Designing a nanobody against an ACT domain protein from Eubacteriales

This site asks a binder to cover a mixed surface of strands, loops and a helix, where acidic and basic side chains lie among small polar groups and hydrophobic patches. Polar groups that give up water need new partners, and like charges need to stay apart.

The target sequence is: MIVKQVTVSLENRMGSLEEILKVLADNDINLTAINLADAGKEGVFRMMASEPEKAQEVLSEKGIPVTLVDVICIRVSHAVGSLYKAMKVLHEGGINVDYMYAFANGDDASAVMKCQDLEKAIQLLEDHEMSVFNLEDVYKYL

The starting nanobody is: EVQLVESGGGVVQPGGSLRLSCVASRISLSIDGMAWYRQTPGNQRDWLATIQHDGTAFYADSVKGRFTVSRDNAKNTVYLQMNSLRPEDTALYYCRDLDFGYWGQGTLVTVSS

Modelled complex:
């Protein structure tokens, strides 16, 4: 239910993202979802990786600042208003979403989501029959 | 917004020690991964250490064995213990929240005889 996001600091020099992707590729680590956030002179690269702890280890060995962040993945049908319904459920339950980003997984859209109380968010979504992925489900359709 | 405030910088002699603190002021935001960086004039910021919420730590080779990062999650505070300080450790020291990308304002460390 709760999964680990790999979050990497990107330097504002040419080739920084390429270096990260090369390290991951050399270690057979697949990516399911990505998000690049600009934080001024340096960026934050968020990703769902097939082996998050291994990704942190190999990137850290190269001197690349990495953290693992607890997140959830939710399934959102491509029907109009599906994401709004999920956000409404969370809002009415007192959950503030810190950020999220989408990825495709076959027929439906999915989203990675970060908030303060992930266990409460899972319970709220499941009580309203909305799908929350586990890690194996995230990688099954890559 | 998260506000990060570093403190504990100052002037020390070579071989001395300092402990830096970084306090995150926004209570409603979970701070998972925090890092320490330093910067000398005219150069890019150098990563020094990362500490995760669970206390797992990673270090740059340049400071391994001399610097220790730790955290007190109840206080939303991370620390950098700096031992065996050298003149080349003179820099402005920053903390950063790695997930949201916020930077502190920095605290100056000067190592001179």
């Amino acid at each position: 239910m709760i999964v680990k996001q790999v979050t990497v600091s990107l330097e504002n020099r040419m080739g920084s993202l390429e270096e990260i992707l090369k390290v991951l590729a050399d270690n057979d680590i697949n990516l399911t979802a990505i998000n690049l956030a600009d934080a001024g002179k340096e960026g934050v690269f968020r990703m769902m990786a097939s082996e998050p702890e291994k990704a942190q280890e190999v990137l850290s060995e190269k001197g690349i600042p990495v953290t693992l962040v607890d997140v959830i993945c939710i399934r959102v049908s491509h029907a109009v208003g599906s994401l709004y319904k999920a956000m409404k459920v969370l809002h009415e339950g007192g959950i503030n979403v810190d950020y999220m980003y989408a990825f495709a997984n076959g027929d439906d859209a999915s989203a990675v989501m970060k908030c303060q109380d992930l266990e409460k968010a899972i319970q709220l979504l499941e009580d309203h029959e909305m799908s929350v992925f586990n890690l194996e489900d995230v990688y099954k359709y890559l | 917004e998260v506000q990060l405030v570093e403190s504990g910088g100052g002037v020390v002699q070579p071989g001395g020690s300092l402990r830096l603190s970084c306090v995150a002021s926004r209570i409603s935001l979970s701070i998972d991964g925090m890092a320490w960086y330093r910067q000398t004039p005219g150069n890019q910021r150098d990563w020094l250490a990362t500490i995760q919420h669970d206390g797992t730590a990673f270090y740059a080779d340049s400071v391994k064995g001399r610097f220790t990062v730790s955290r007190d999650n109840a206080k939303n505070t991370v620390y950098l213990q700096m031992n065996s300080l050298r003149p080349e450790d003179t820099a402005l020291y920053y903390c950063r929240d790695l997930d949201f990308g916020y930077w502190g304002q920095g605290t100056l460390v000067t190592v001179s005889s």

All structures and outcomes here are computed predictions that no experiment has checked. Residues are numbered sequentially along each chain, not by an antibody scheme. Every mutation is in the binder, and each variant is compared with the working design, the best one so far.

Threonine in place of Gln52 and tyrosine in place of Asp99 probably impair binding severely. In CDR2, Gln52 hydrogen-bonds to target Gln56 and the Leu68 backbone. In CDR3, Asp99 hydrogen-bonds to target Gln5, Thr7 and Tyr99 and forms a salt bridge with target Arg46. Threonine is shorter and tyrosine is bulky and uncharged, so either could disrupt these bonds, but the variant has no reliable pose to inspect.

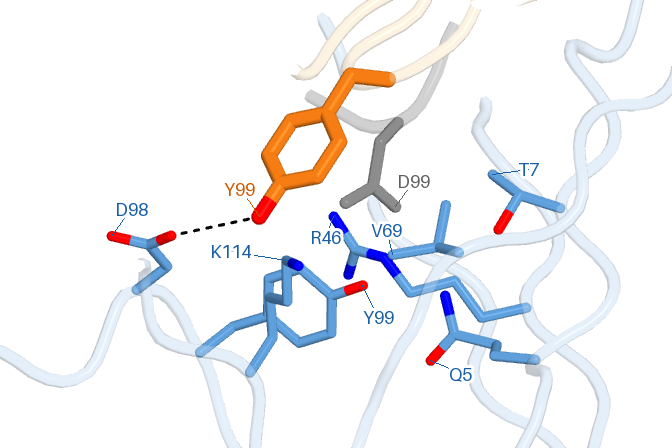
Tyrosine in place of Asp99 near target Gln5, Thr7 and Arg46, with the old side chain gray, the new one orange and target residues blue. In every panel, a dashed line is a polar contact in that particular model; the text counts only contacts that most of the models share.

With aspartate in place of Leu98 and isoleucine in place of Phe100, predicted binding trails that of the working design. These CDR3 residues originally pack against the target, Leu98 on Pro65 and Thr67, and Phe100 on Asp98 and Tyr99. Both replacements only graze the surface, suggesting a cost in lost packing.

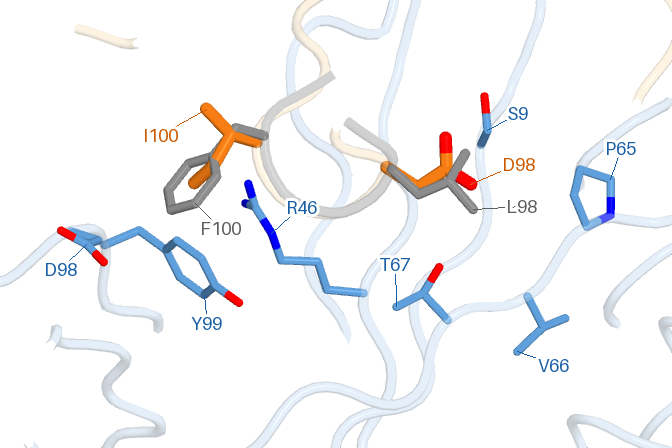
Aspartate in place of Leu98 and isoleucine in place of Phe100, with target Pro65, Thr67, Asp98 and Tyr99.

Given isoleucine in place of Gln52 and valine in place of Arg96, the binder is expected to bind much more loosely. Arg96, in CDR3, hydrogen-bonds to target Ser9 and pairs with target Glu42. Neither hydrophobic side chain can make its predecessor's polar bonds, and again no dependable pose emerges.

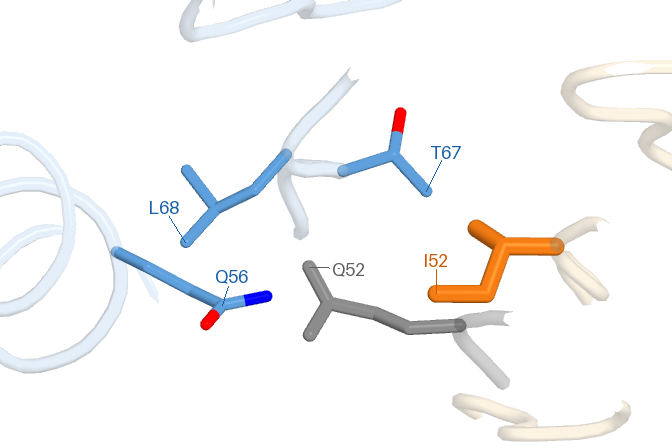
Isoleucine in place of Gln52, with target Gln56, Thr67 and Leu68.

Arginine in place of Thr56 and serine in place of Arg96 probably improve binding. Thr56 in CDR2 has no steady contact, while arginine brushes target Glu53, Gln56 and Leu68. Ser96 gives up the bonds to target Ser9 and Glu42, but the binder's framework Arg45 takes over the salt bridge, which may compensate. Both mutations enter the working design.

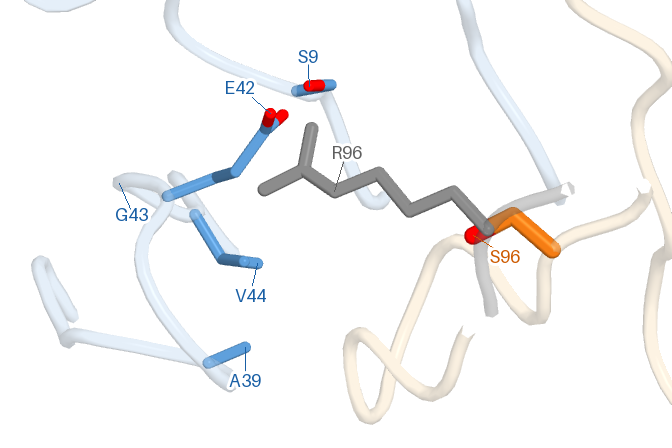
Serine in place of Arg96, with target Ser9 and Glu42.

With aspartate in place of Ser28 and glutamate in place of Asp32, both in CDR1, predicted binding surpasses that of the working design. Position 28 still only grazes target Gln116. Glu32 keeps the salt bridge to target Lys114 and loses the packing on target Val69, but no longer sits close to target Asp70, which may relieve repulsion. The binder's Ile31 now packs on target Gln116, and its Asp99 also pairs with target Lys114. Both mutations are kept.

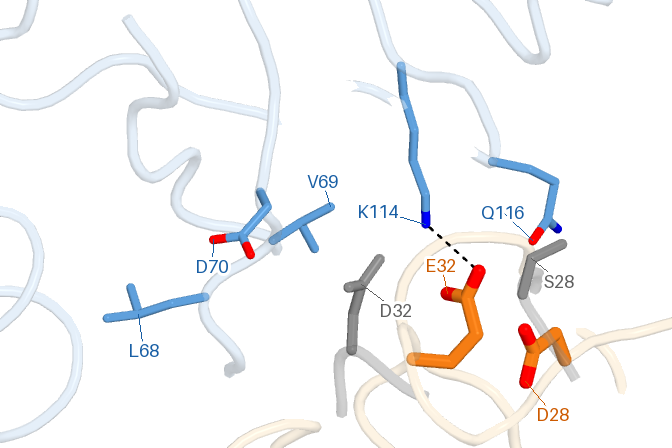
Aspartate in place of Ser28 and glutamate in place of Asp32, with target Asp70, Lys114 and Gln116.

Given aspartate in place of Glu32 and glutamate in place of Gly101, the binder is expected to hold the target far more weakly. Asp32 retains the bridge to target Lys114, but the binder's Ile31 loses its packing. Gly101 in CDR3 lies lightly against target Ala39 and Val44, whereas glutamate finds no steady partner. The shorter acid or the added bulk and charge could be responsible.

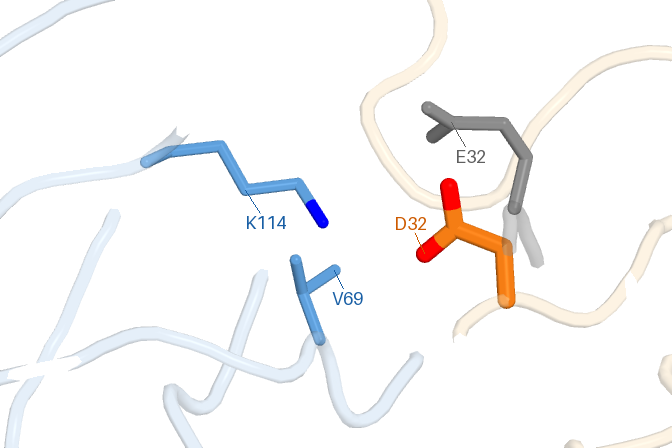
Aspartate in place of Glu32, with target Val69 and Lys114.

Arginine in place of Ser96 and leucine in place of Phe100 probably strengthen binding. Arg96 recovers its bonds to target Ser9 and Glu42, as the binder's Arg45 lets go of that glutamate. Leu100 still packs on target Asp98 and Tyr99, though not on Lys114 as phenylalanine had come to do, so an aromatic ring seems unnecessary. The binder's Glu32 and Asp28 backbone gain hydrogen bonds to target Gln116. Both mutations are carried forward.

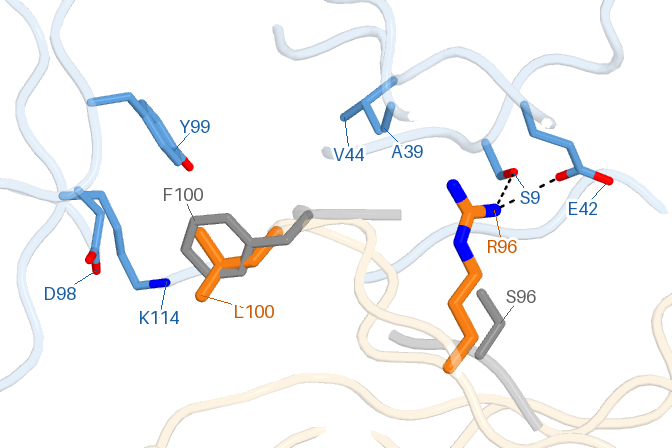
Arginine in place of Ser96 and leucine in place of Phe100, with target Ser9, Glu42, Asp98 and Tyr99.

With lysine in place of Arg56 and asparagine in place of Arg96, predicted binding resembles that of the working design, which stays unchanged. The light touch on target Glu53 disappears, as do the bonds to target Ser9 and Glu42. The contacts do not explain why this costs so little.

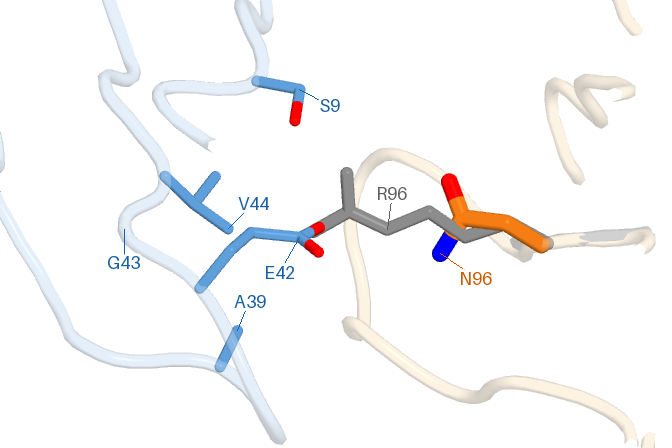
Asparagine in place of Arg96, with target Ser9 and Glu42.

Given lysine in place of Ile27 and methionine in place of Leu98, the modelled binder binds far more loosely. Met98 extends leucine's packing on target Thr67 to Pro65 and Val66. In CDR1, however, Lys27 loses isoleucine's slight contact with target Gln116, and the binder's Asp28, Ile31 and Glu32 lose their hold on it too. That loss may outweigh the added packing.

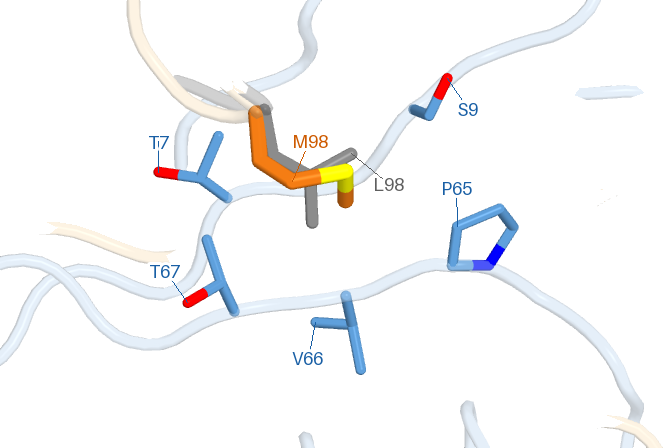
Methionine in place of Leu98, with target Pro65, Val66 and Thr67.

Histidine in place of Phe58 and tryptophan in place of Leu100 probably weaken binding greatly. His58 in CDR2 keeps the packing on target Gln56 and Ser60 and adds a hydrogen bond to target Glu57. Trp100 packs where leucine does. Bonds from CDR1 to target Gln116 are lost or rearranged, perhaps to accommodate the larger ring, but the contacts explain the drop poorly.

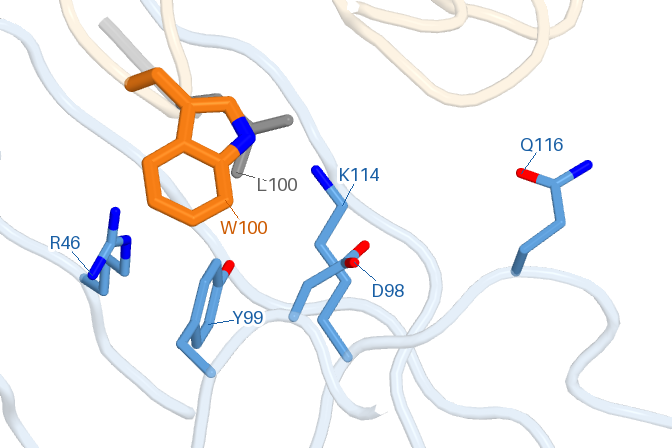
Tryptophan in place of Leu100, with target Asp98, Tyr99 and Gln116.

With glutamate in place of Asp99 and asparagine in place of Leu100, predicted binding falls far behind. Glu99 still bonds to target Tyr99 but loses target Gln5, Thr7, Arg46 and Lys114, suggesting that length matters as well as charge. Polar Asn100 abandons leucine's packing and merely skims target Ala39 and Gly40.

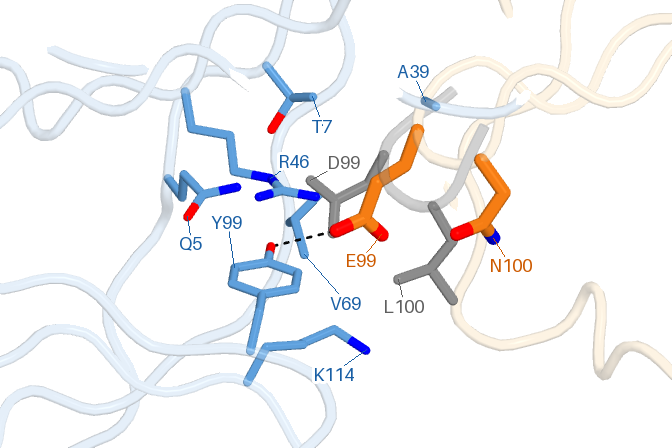
Glutamate in place of Asp99 and asparagine in place of Leu100, with target Gln5, Thr7, Arg46 and Tyr99.

Given leucine in place of Phe58 and tyrosine in place of Asp99, the binder is expected to bind much less tightly. Leu58 packs on target Gln56 but no longer on Ser60. Tyrosine rests on target Thr7 without any of aspartate's hydrogen bonds or salt bridges, plausibly the larger loss.

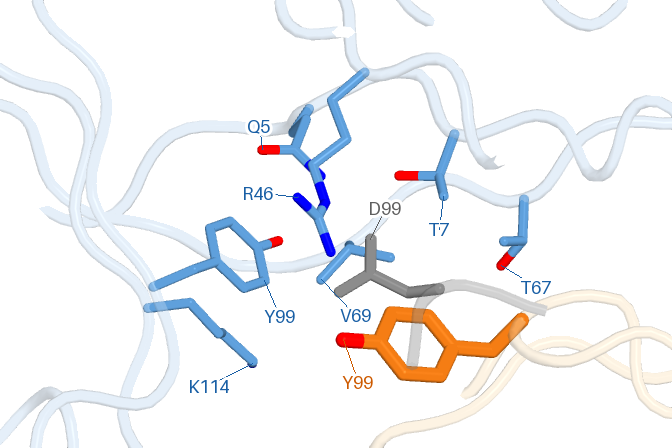
Tyrosine in place of Asp99, with target Gln5, Thr7, Arg46 and Lys114.

Isoleucine in place of Phe58 and glutamate in place of Asp99 probably impair binding heavily. Ile58 also misses target Ser60, Glu99 only packs on target Thr7, and the whole binder shifts. The longer acid again appears unable to reproduce aspartate's network.

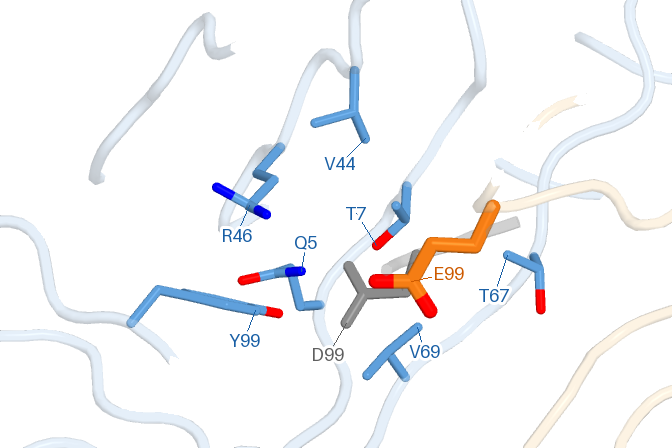
Glutamate in place of Asp99, with target Gln5, Thr7, Arg46 and Tyr99.

With tyrosine in place of Asp28 and glutamine in place of Arg96, predicted binding lags far behind the working design. Gln96 keeps the bond to target Ser9 but cannot form the salt bridge. Tyr28 loses the backbone bond to target Gln116, and the binder's Ile31 and Glu32 also release that residue. Since an earlier variant tolerates losing Arg96, CDR1 is the likelier cause.

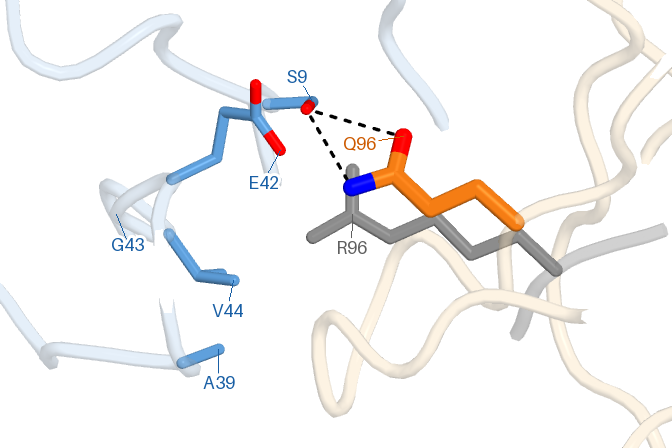
Glutamine in place of Arg96, with target Ser9 and Glu42.

Given glutamate in place of Asp28 and valine in place of Leu100, the modelled binder binds more loosely. The bonds from binder positions 28 and 32 to target Gln116 vanish. Valine, like isoleucine earlier, only grazes target Val44 and Arg46, suggesting that side chains branched near the backbone fit poorly here.

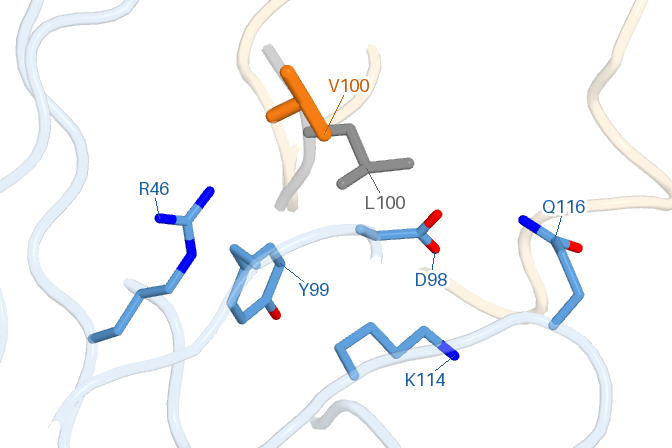
Valine in place of Leu100, with target Arg46, Asp98 and Tyr99.

The best design overall carries Asp28, Glu32, Arg56 and Leu100, with the original Arg96 restored. It is predicted to bind far better than the starting nanobody, with a confidently modelled interface.

Its sequence is: EVQLVESGGGVVQPGGSLRLSCVASRIDLSIEGMAWYRQTPGNQRDWLATIQHDGRAFYADSVKGRFTVSRDNAKNTVYLQMNSLRPEDTALYYCRDLDLGYWGQGTLVTVSS

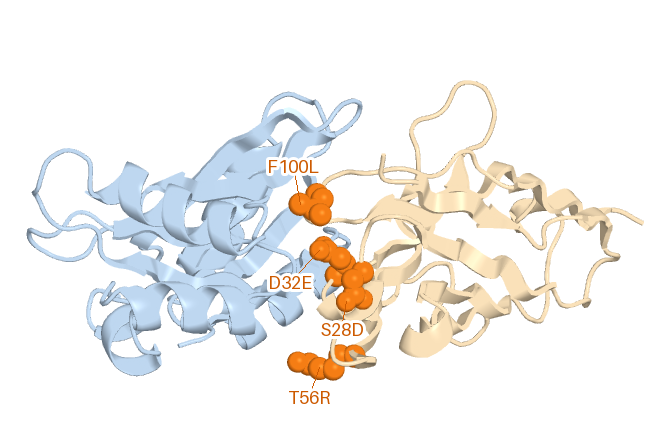
The final complex, with the target pale blue, the binder pale orange and side chains that differ from the start as orange spheres.

Because the mutations come in pairs, preferences at single positions remain inferences. The predictions favor a short acid, aspartate, at binder position 99 to engage target Gln5, Thr7, Arg46, Tyr99 and Lys114. Beside it they favor leucine at 98 against target Thr67, and leucine at 100 against target Asp98 and Tyr99. In CDR1 they favor Asp28, Ile31 and Glu32 around target Gln116, with the glutamate also reaching target Lys114. In CDR2 they favor Gln52 for its hydrogen bonds and Phe58 to span target Gln56 and Ser60. Binder Arg96 suits target Ser9 and Glu42 but appears replaceable, and Arg56 contributes little direct contact.

The predictions weigh against a longer or aromatic residue at binder position 99, and against tryptophan, asparagine, valine or isoleucine at 100. They also disfavor replacing Gln52 or Phe58, adding an acid at 98 or 101, and loosening the hold of CDR1 on target Gln116.